Engineer: The surface this minibinder covers is a set of helices and a neighbouring loop on an LprI-like N-terminal domain, from a protein of Gammaproteobacteria.

Target: MQANAKNKPMYKTITLCGMQKTMVKKSQCLDIVVENIDRELQTWVNNQTFALEELAIKTGRGSALSLFKRSQSAFIKYREDNCRWQYLAVSAGHTATIVYKKCYIMLAKNRIKELSHIEKE

Starting binder: SSAIERSPEFKRQLRELRELGEEIRRLQGKITKEEAEAAIDEAVEFMPEAFRKSPAIQRLIAELKARL

Predicted structure:
């Protein structure tokens, strides 16, 4: 696959990656999606962290920030465990890496949805 | 709602949806209409609801689907 190395993934979705003709090409396509989703998730995590840091300064209480940080750590651990057991369940097959990456992307997208709906009053 | 459209996150989602449309155009003749629609639906499904309700996003979704 020849992606435009400077700036853009070739495919934005799991659906389009599934149309690649070889497992190698499917996996490379999903790597692009993973890179993009990691950046997007980190952006939303940073946004929420900054908002809670500001709240902690205003109120003199850091408990919401502390629990958010723990919730994000728990999400990362959950995603790894949840995607790895699915990988291992099919590890004798040639699709195992694809299964892991699809799981990873789907869970990250769901977390982004959660973080994007948080009230900011 | 106009504050949402000025956010970096919204602008990125709008840009990425446009980029998806360009990729679908590049794949014309190589994917089916159903596959292209499924890709658009996947991108929209994970978009934050507030962004999806935006007139700009709704117009782009309609445009992309109309060209299928």
């Amino acid at each position: 696959m020849q992606a435009n190395a400077k700036n853009k993934p070739m495919y934005k979705t799991i659906t389009l990656c599934g149309m690649q003709k070889t497992m190698v090409k499917k996996s490379q396509c999903l790597d692009i999606v993973v890179e993009n989703i990691d950046r997007e998730l980190q952006t939303w995590v940073n946004n929420q962290t900054f908002a809670l840091e500001e709240l902690a300064i205003k109120t003199g209480r850091g408990s919401a920030l502390s629990l958010f940080k723990r919730s994000q750590s728990a999400f990362i651990k959950y995603r790894e465990d949840n995607c790895r057991w699915q990988y291992l369940a099919v590890s004798a097959g040639h699709t195992a890496t694809i299964v892991y990456k699809k799981c990873y992307i789907m869970l990250a997208k769901n977390r982004i949805k959660e973080l994007s709906h948080i009230e900011k009053e | 709602s106009s504050a949402i459209e000025r956010s970096p996150e919204f602008k990125r989602q709008l840009r990425e949806l446009r980029e998806l449309g360009e990729e679908i155009r590049r794949l014309q003749g190589k994917i089916t209409k159903e596959e292209a629609e499924a890709a658009i639906d996947e991108a929209v499904e994970f978009m934050p609801e507030a962004f999806r309700k935006s007139p700009a996003i709704q117009r782009l979704i309609a445009e992309l689907k109309a060209r299928l």

Analyst: The structures and effects here all come from prediction, with no binding measured. Each variant is compared with the parent sequence, the best design so far.

Engineer: What does histidine in place of the binder's Arg12 do? The arginine grazes the target's Glu40 and Thr43.

Analyst: Computed binding is about level, so the parent stays. The variant has no reliable pose, which leaves histidine's contacts unknown.

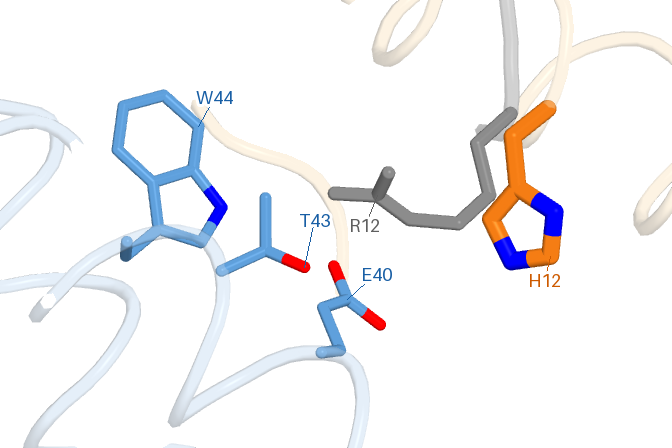
Histidine replaces Arg12 near the target's Glu40, Thr43 and Trp44, with the old side chain gray, the new orange and target residues blue. Each close-up shows one of several predicted models, with close polar atoms joined by dashes; the text goes by what most predictions agree on, which may be fewer bonds.

Engineer: And glutamine in place of Arg12, with asparagine in place of Ile31, a loop residue resting on the target's Met19?

Analyst: Computed binding goes down, and both are dropped. With the pose uncertain, neither can be singled out.

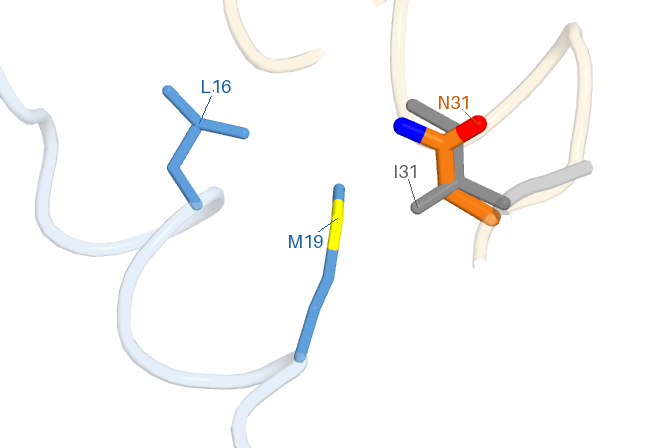
Asparagine replaces Ile31 near the target's Leu16 and Met19.

Engineer: Next is glutamine in place of Glu35, which lies against the target's Met19, and asparagine in place of Glu49, which has no lasting contact.

Analyst: Computed binding hardly moves, and the parent stands. Gln35 only brushes the target's Thr15 and Met19, and Asn49 stays free, so neither acid seems essential.

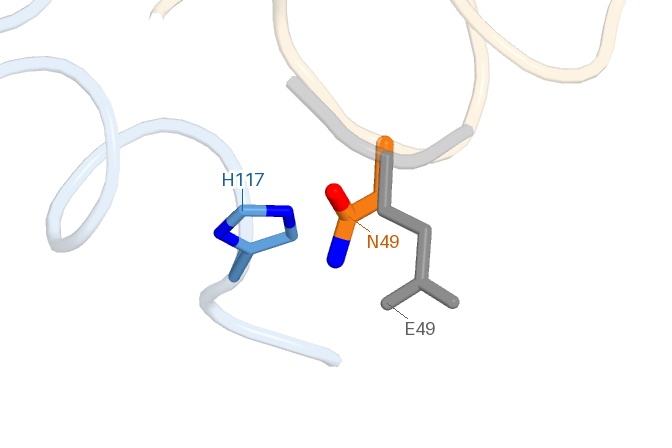
Asparagine replaces Glu49 near the target's His117.

Engineer: What about lysine in place of Arg12 and glutamine in place of Phe46? That ring lies against the target's Met106, Lys109 and Lys113.

Analyst: The pair lowers computed binding and is discarded. No dependable pose emerges, but a polar amide may cover methionine and the lysines' hydrocarbon stems poorly.

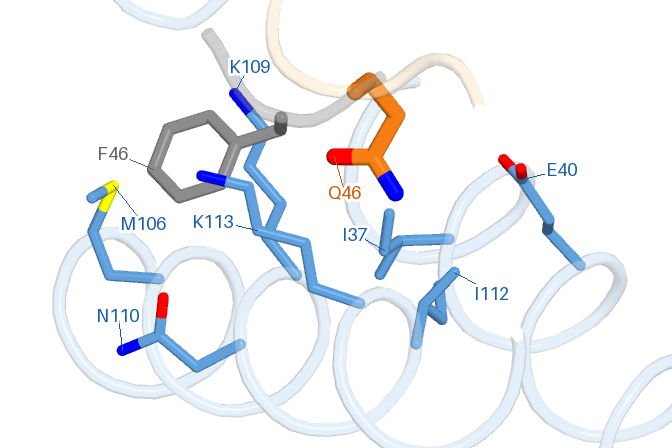
Glutamine replaces Phe46 near the target's Ile37, Met106, Lys109 and Lys113.

Engineer: Take histidine in place of Glu16 and aspartate in place of Glu45. Glu16 sits near the target's like-charged Glu40, while Glu45 makes a salt bridge and a backbone hydrogen bond with the target's Lys113.

Analyst: Computed binding goes up sharply, and this becomes the parent sequence. His16 settles against the target's Tyr11, and Asp45 keeps both links while adding a salt bridge to Lys109. Binder Arg12 now leans on target Glu40 and binder Phe46 on target Ile37, though binder Glu35 loosens from Met19. Relieved repulsion and better charge pairing could both contribute.

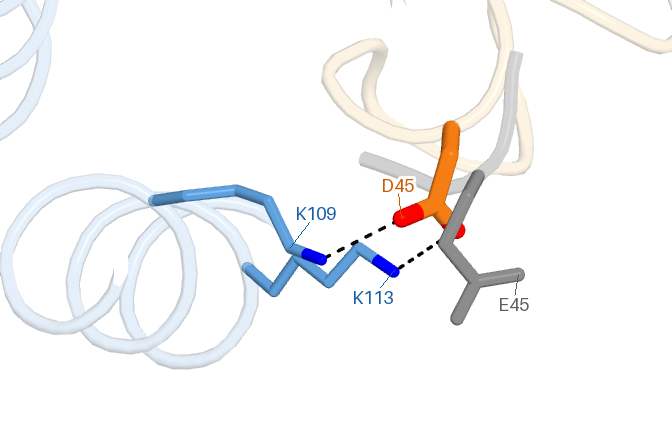
Aspartate replaces Glu45 beside the target's Lys109 and Lys113.

Engineer: Now glutamine in place of Glu19, asparagine in place of Glu42 and arginine in place of Asp45, which pairs with those lysines. Glu19 skims the target's Pro9 to Tyr11. Glu42 lies on the target's Thr13 and Ile14, hydrogen-bonding to Thr15 and the backbone of Ile14 and Thr15.

Analyst: Computed binding falls steeply, so none is kept. The pose is unresolved, but arginine would face positive charges, and the shorter asparagine may miss those hydrogen bonds.

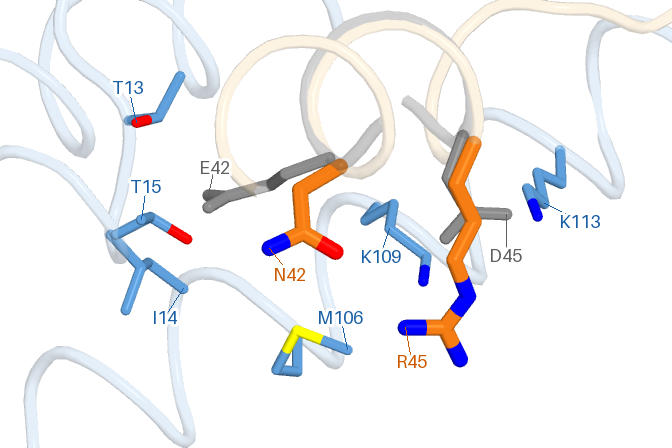
Asparagine replaces Glu42 and arginine replaces Asp45, overlaid on the parent's pose near the target's Thr13 to Thr15, Lys109 and Lys113.

Engineer: How about histidine in place of Lys30, valine in place of Glu42 and leucine in place of Phe46? Lys30 grazes the target's Met19, Glu42 has those hydrogen bonds, and Phe46 covers the target's Ile37, Ile105, Met106 and Lys109.

Analyst: They bring a large drop in computed binding and are set aside. No pose is trustworthy, though valine's side chain cannot hydrogen-bond and leucine offers less surface than phenylalanine.

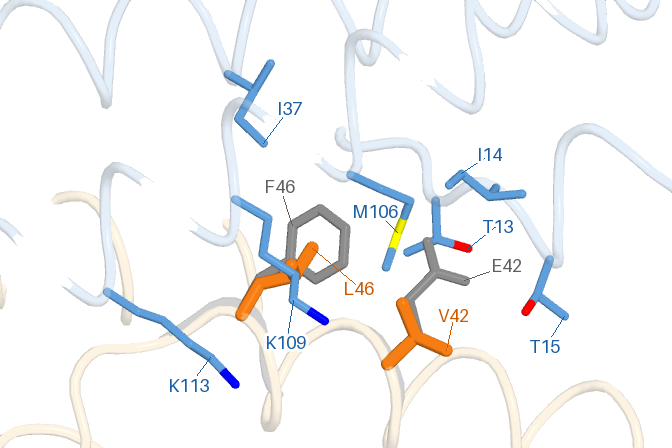
Leucine replaces Phe46 and valine replaces Glu42, overlaid on the parent's pose near the target's Ile14, Thr15, Ile37 and Met106.

Engineer: Consider serine in place of Arg26, lysine in place of Ala39 and leucine in place of Ala43. On the target, the old residues touch Met10, Thr15 with Leu16, and Tyr11, respectively.

Analyst: Computed binding goes far down, and the parent remains. There is no credible pose, but larger side chains may not fit where the alanines sit.

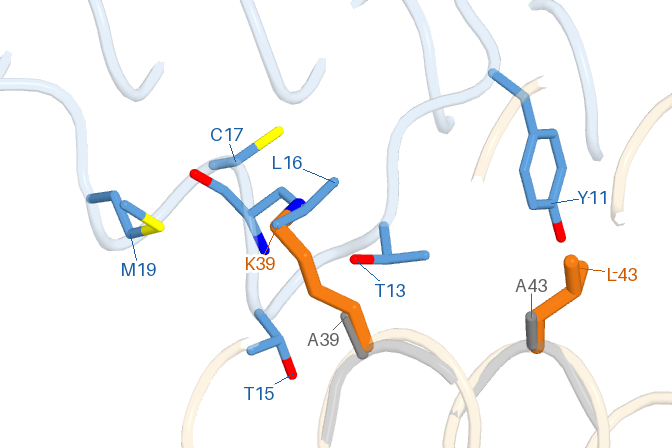
Lysine replaces Ala39 and leucine replaces Ala43, overlaid on the parent's pose near the target's Tyr11, Thr15 and Leu16.

Engineer: What of asparagine in place of Gln13, which hydrogen-bonds to the target's Glu40?

Analyst: Computed binding goes up, giving a new parent sequence. Asn13 makes the same bond, so the contacts don't explain the gain. Perhaps a shorter side chain gives up less freedom.

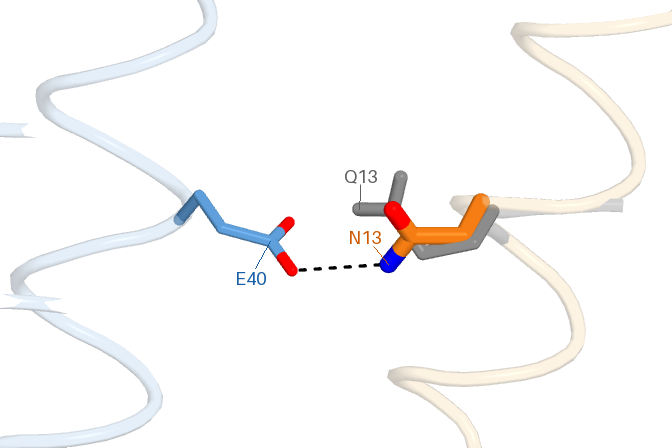
Asparagine replaces Gln13 beside the target's Glu40.

Engineer: Then valine in place of Ala39, glutamate in place of Asp45 and leucine in place of Phe46? The old residues meet the target's Thr15 and Leu16, its lysine pair and its Met106 patch, respectively.

Analyst: Computed binding drops heavily, and all are rejected. Val39 keeps alanine's partners, but Glu45 salt-bridges only to the target's Lys113, and Leu46 retains just Lys109. Binder Leu20 also leaves target Leu16. Lost hydrophobic cover and charge pairing probably outweigh fresh contacts with the target's Thr13 and His117.

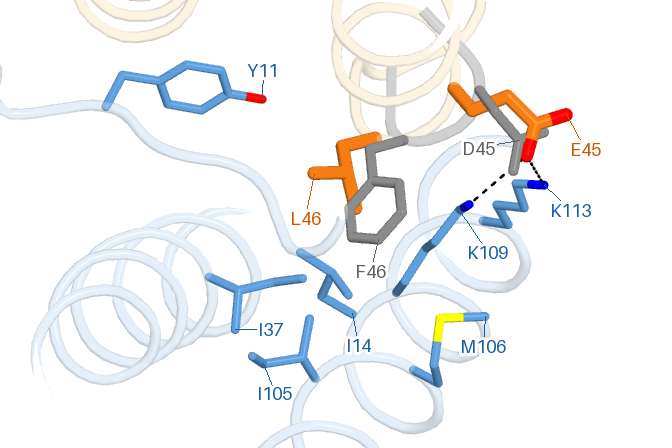
Leucine replaces Phe46 and glutamate replaces Asp45 near the target's Ile37, Ile105, Met106, Lys109 and Lys113.

Engineer: Suppose lysine goes in place of Arg12 and tyrosine in place of Phe51. Arg12 now salt-bridges to the target's Glu40 and hydrogen-bonds to Thr43, and Phe51 rests on the target's Trp44.

Analyst: Down goes computed binding, so the parent holds. Lys12 touches the target's Glu40 without either polar link, and Tyr51 scarcely meets Trp44. Arginine's broad, branched tip may bridge partners that lysine cannot, though either replacement could be responsible.

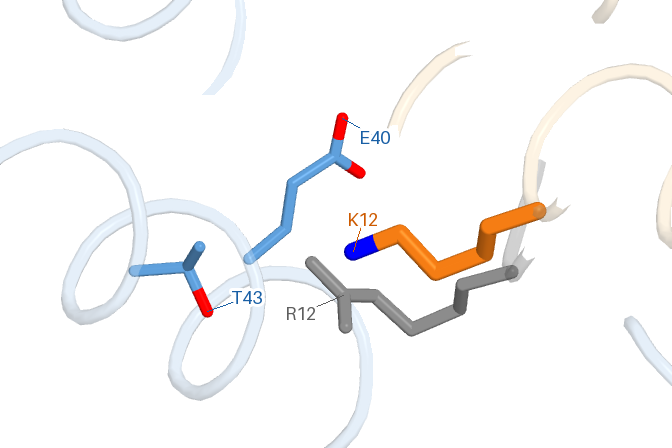
Lysine replaces Arg12 beside the target's Glu40 and Thr43.

Engineer: And arginine in place of Glu19, with threonine in place of Asp45, the lysines' partner? Glu19 now lies on the target's Pro9 and Tyr11, hydrogen-bonding to the tyrosine's backbone.

Analyst: The loss in computed binding is large, and neither is retained. Arg19 keeps only its packing against the target's Tyr11, while Thr45 just brushes Lys113. Binder Phe46 slips off target Ile37 and Ile105. Binder Glu42 picks up a salt bridge to target Lys109, apparently too little to compensate.

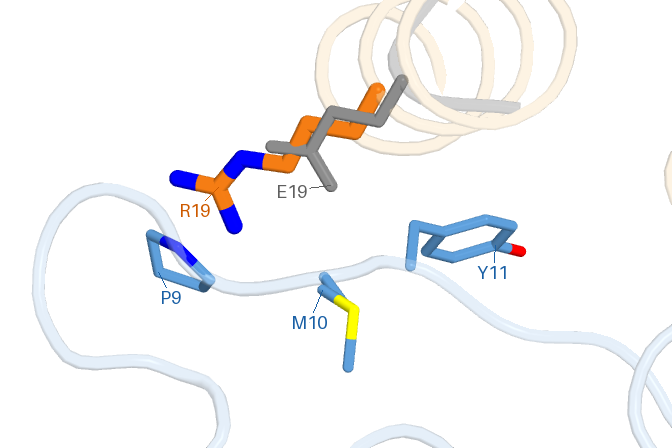
Arginine replaces Glu19 near the target's Pro9, Met10 and Tyr11.

Engineer: What follows from proline in place of Glu9, glutamine in place of Glu19 and glutamate in place of Lys53? Glu9 lies on the target's Thr43 and Trp44 and hydrogen-bonds to Asn47. Glu19 has those Pro9 and Tyr11 contacts, and Lys53 has no steady partner.

Analyst: Computed binding rises, and all three enter the parent sequence. Pro9 stays on the target's Thr43 and Trp44, Gln19 stays on Tyr11, and Glu53 is free. Hydrogen bonds are lost, so the contacts don't account for the gain. Proline may steady the start of its helix, but its effect isn't isolated.

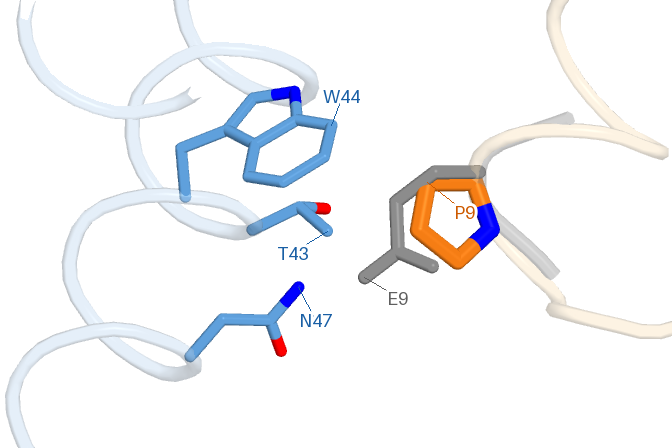
Proline replaces Glu9 near the target's Thr43, Trp44 and Asn47.

Engineer: How do glutamate in place of Lys30 and alanine in place of Leu64 fare? Lys30 skims the target's Met19, and Leu64 makes no regular contact.

Analyst: Computed binding is essentially unchanged, as is the parent. The new residues engage just as little, which probably explains the tolerance.

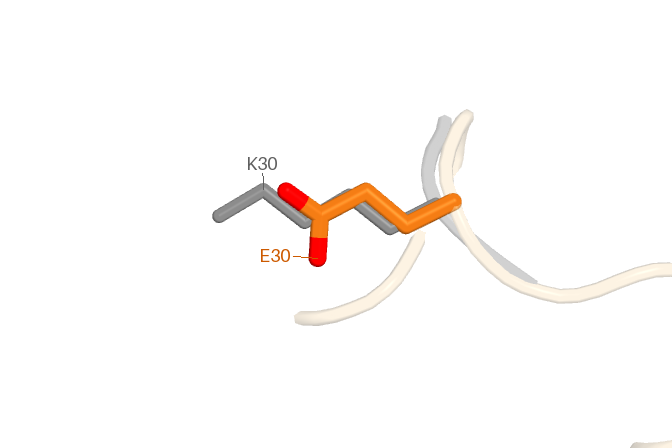
Glutamate replaces Lys30, with no target residue close enough to draw.

Engineer: Next, asparagine in place of Ile31, which rests on the target's Met19, and lysine in place of Glu35, which grazes Thr15 and Met19.

Analyst: Computed binding holds about steady, and the pair isn't adopted. Asn31 lets go, but binder Lys35 and Leu27 move against the target's Met19, possibly making up for it. Binder Pro9 loses target Trp44.

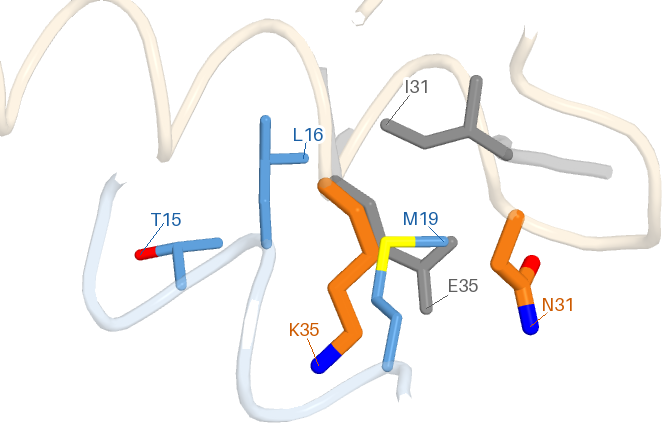
Lysine replaces Glu35 and asparagine replaces Ile31 near the target's Thr15, Leu16 and Met19.

Engineer: What about lysine in place of Arg12, lysine in place of Glu42 and arginine in place of Ala43? The old residues hold the target's Glu40 and Thr43, its Thr13 to Thr15, and its Tyr11, respectively.

Analyst: Computed binding plunges, and the variant is discarded. Its pose is uncertain, but lysine cannot accept hydrogen bonds as glutamate does, and arginine may crowd the tyrosine.

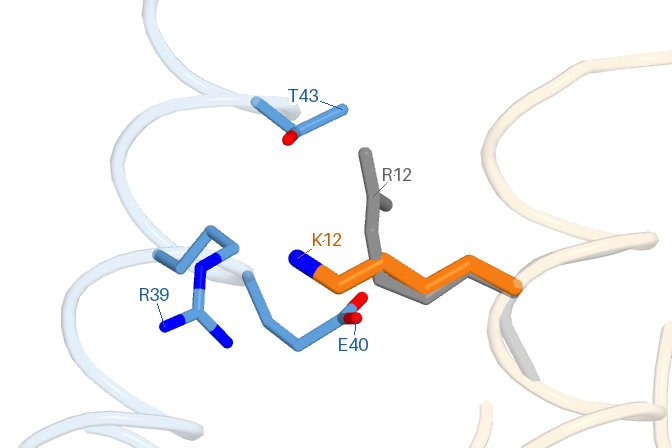
Lysine replaces Arg12, overlaid on the parent's pose near the target's Arg39, Glu40 and Thr43.

Engineer: And phenylalanine in place of both Pro9 and Leu20? Pro9 touches the target's Thr43 and Trp44, and Leu20 nestles among the target's Tyr11, Thr13 and Leu16.

Analyst: Computed binding goes down a long way, so both are left out. No reliable pose shows why, though either ring might be too bulky.

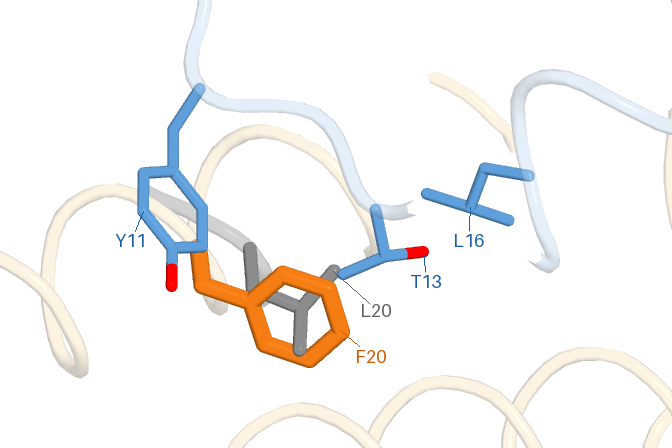
Phenylalanine replaces Leu20 near the target's Tyr11, Thr13 and Leu16.

Engineer: Take valine in place of each of Pro9, Gln19 and Phe51. They lie on the target's Thr43 with Trp44, Tyr11, and Trp44, respectively.

Analyst: The result is lower computed binding, and the parent stays. Val9 and Val19 keep their partners, but Val51 no longer reaches the target's Trp44. That gap is a plausible cause, despite a new hydrogen bond from binder Glu49 to target His117.

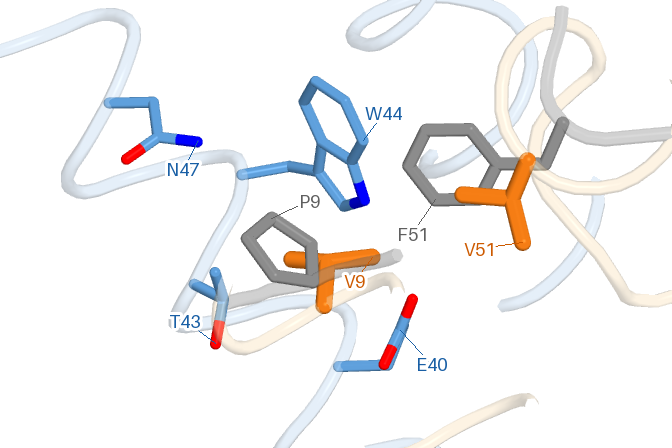
Valines replace Pro9 and Phe51 near the target's Glu40, Thr43, Trp44 and Asn47.

Engineer: What does arginine in place of Glu23 do? The glutamate salt-bridges to the target's Lys12 and lies against Leu16.

Analyst: Computed binding goes down sharply with this single replacement, which is rejected. Arg23 still touches the target's Leu16 but puts a positive charge beside Lys12, so attraction likely turns into repulsion.

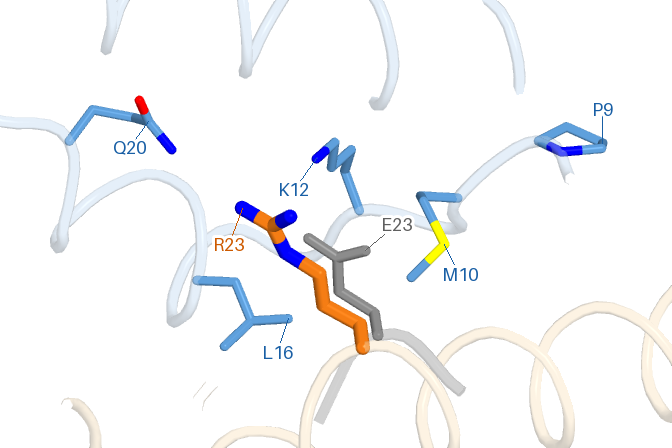
Arginine replaces Glu23 near the target's Lys12 and Leu16.

Engineer: Which design comes out best overall?

Analyst: The one carrying Pro9, Asn13, His16, Gln19, Asp45 and Glu53. Its computed binding is far above the start's, and its interface is predicted with confidence.

Final binder: SSAIERSPPFKRNLRHLRQLGEEIRRLQGKITKEEAEAAIDEAVDFMPEAFRESPAIQRLIAELKARL

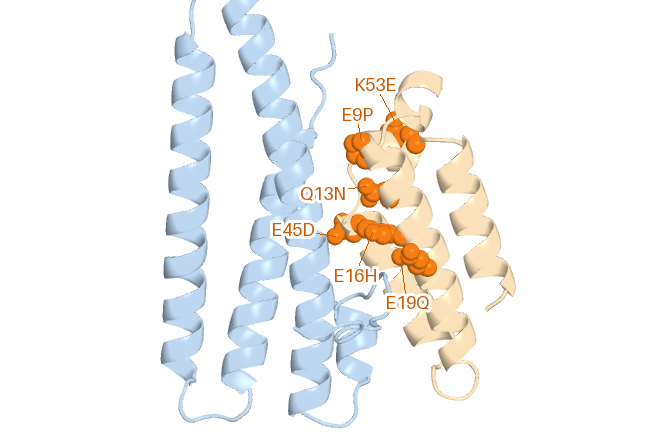
The final complex shows the target in pale blue, the binder in pale orange and the side chains that differ from the start as orange spheres.

Engineer: So what does this target want from a binder?

Analyst: The predictions favor acids at binder positions 23, 42 and 45: glutamate facing the target's Lys12, glutamate hydrogen-bonding to Ile14 and Thr15, and aspartate between Lys109 and Lys113. Around the target's Glu40, they favor binder Arg12 and Asn13, with histidine at 16 resting on target Tyr11.

For packing, they favor binder Phe46 on the target's Ile37, Ile105 and Met106, binder Phe51 and Pro9 on target Trp44, and binder Leu20 with small alanines at 39 and 43 along target Tyr11 to Leu16. They disfavor positive charge at binder position 23 and probably at 42 and 45, smaller side chains in place of those phenylalanines, and extra bulk at 20, 39 or 43. Only the preferences at 13 and 23 rest on single replacements, so the others are less certain.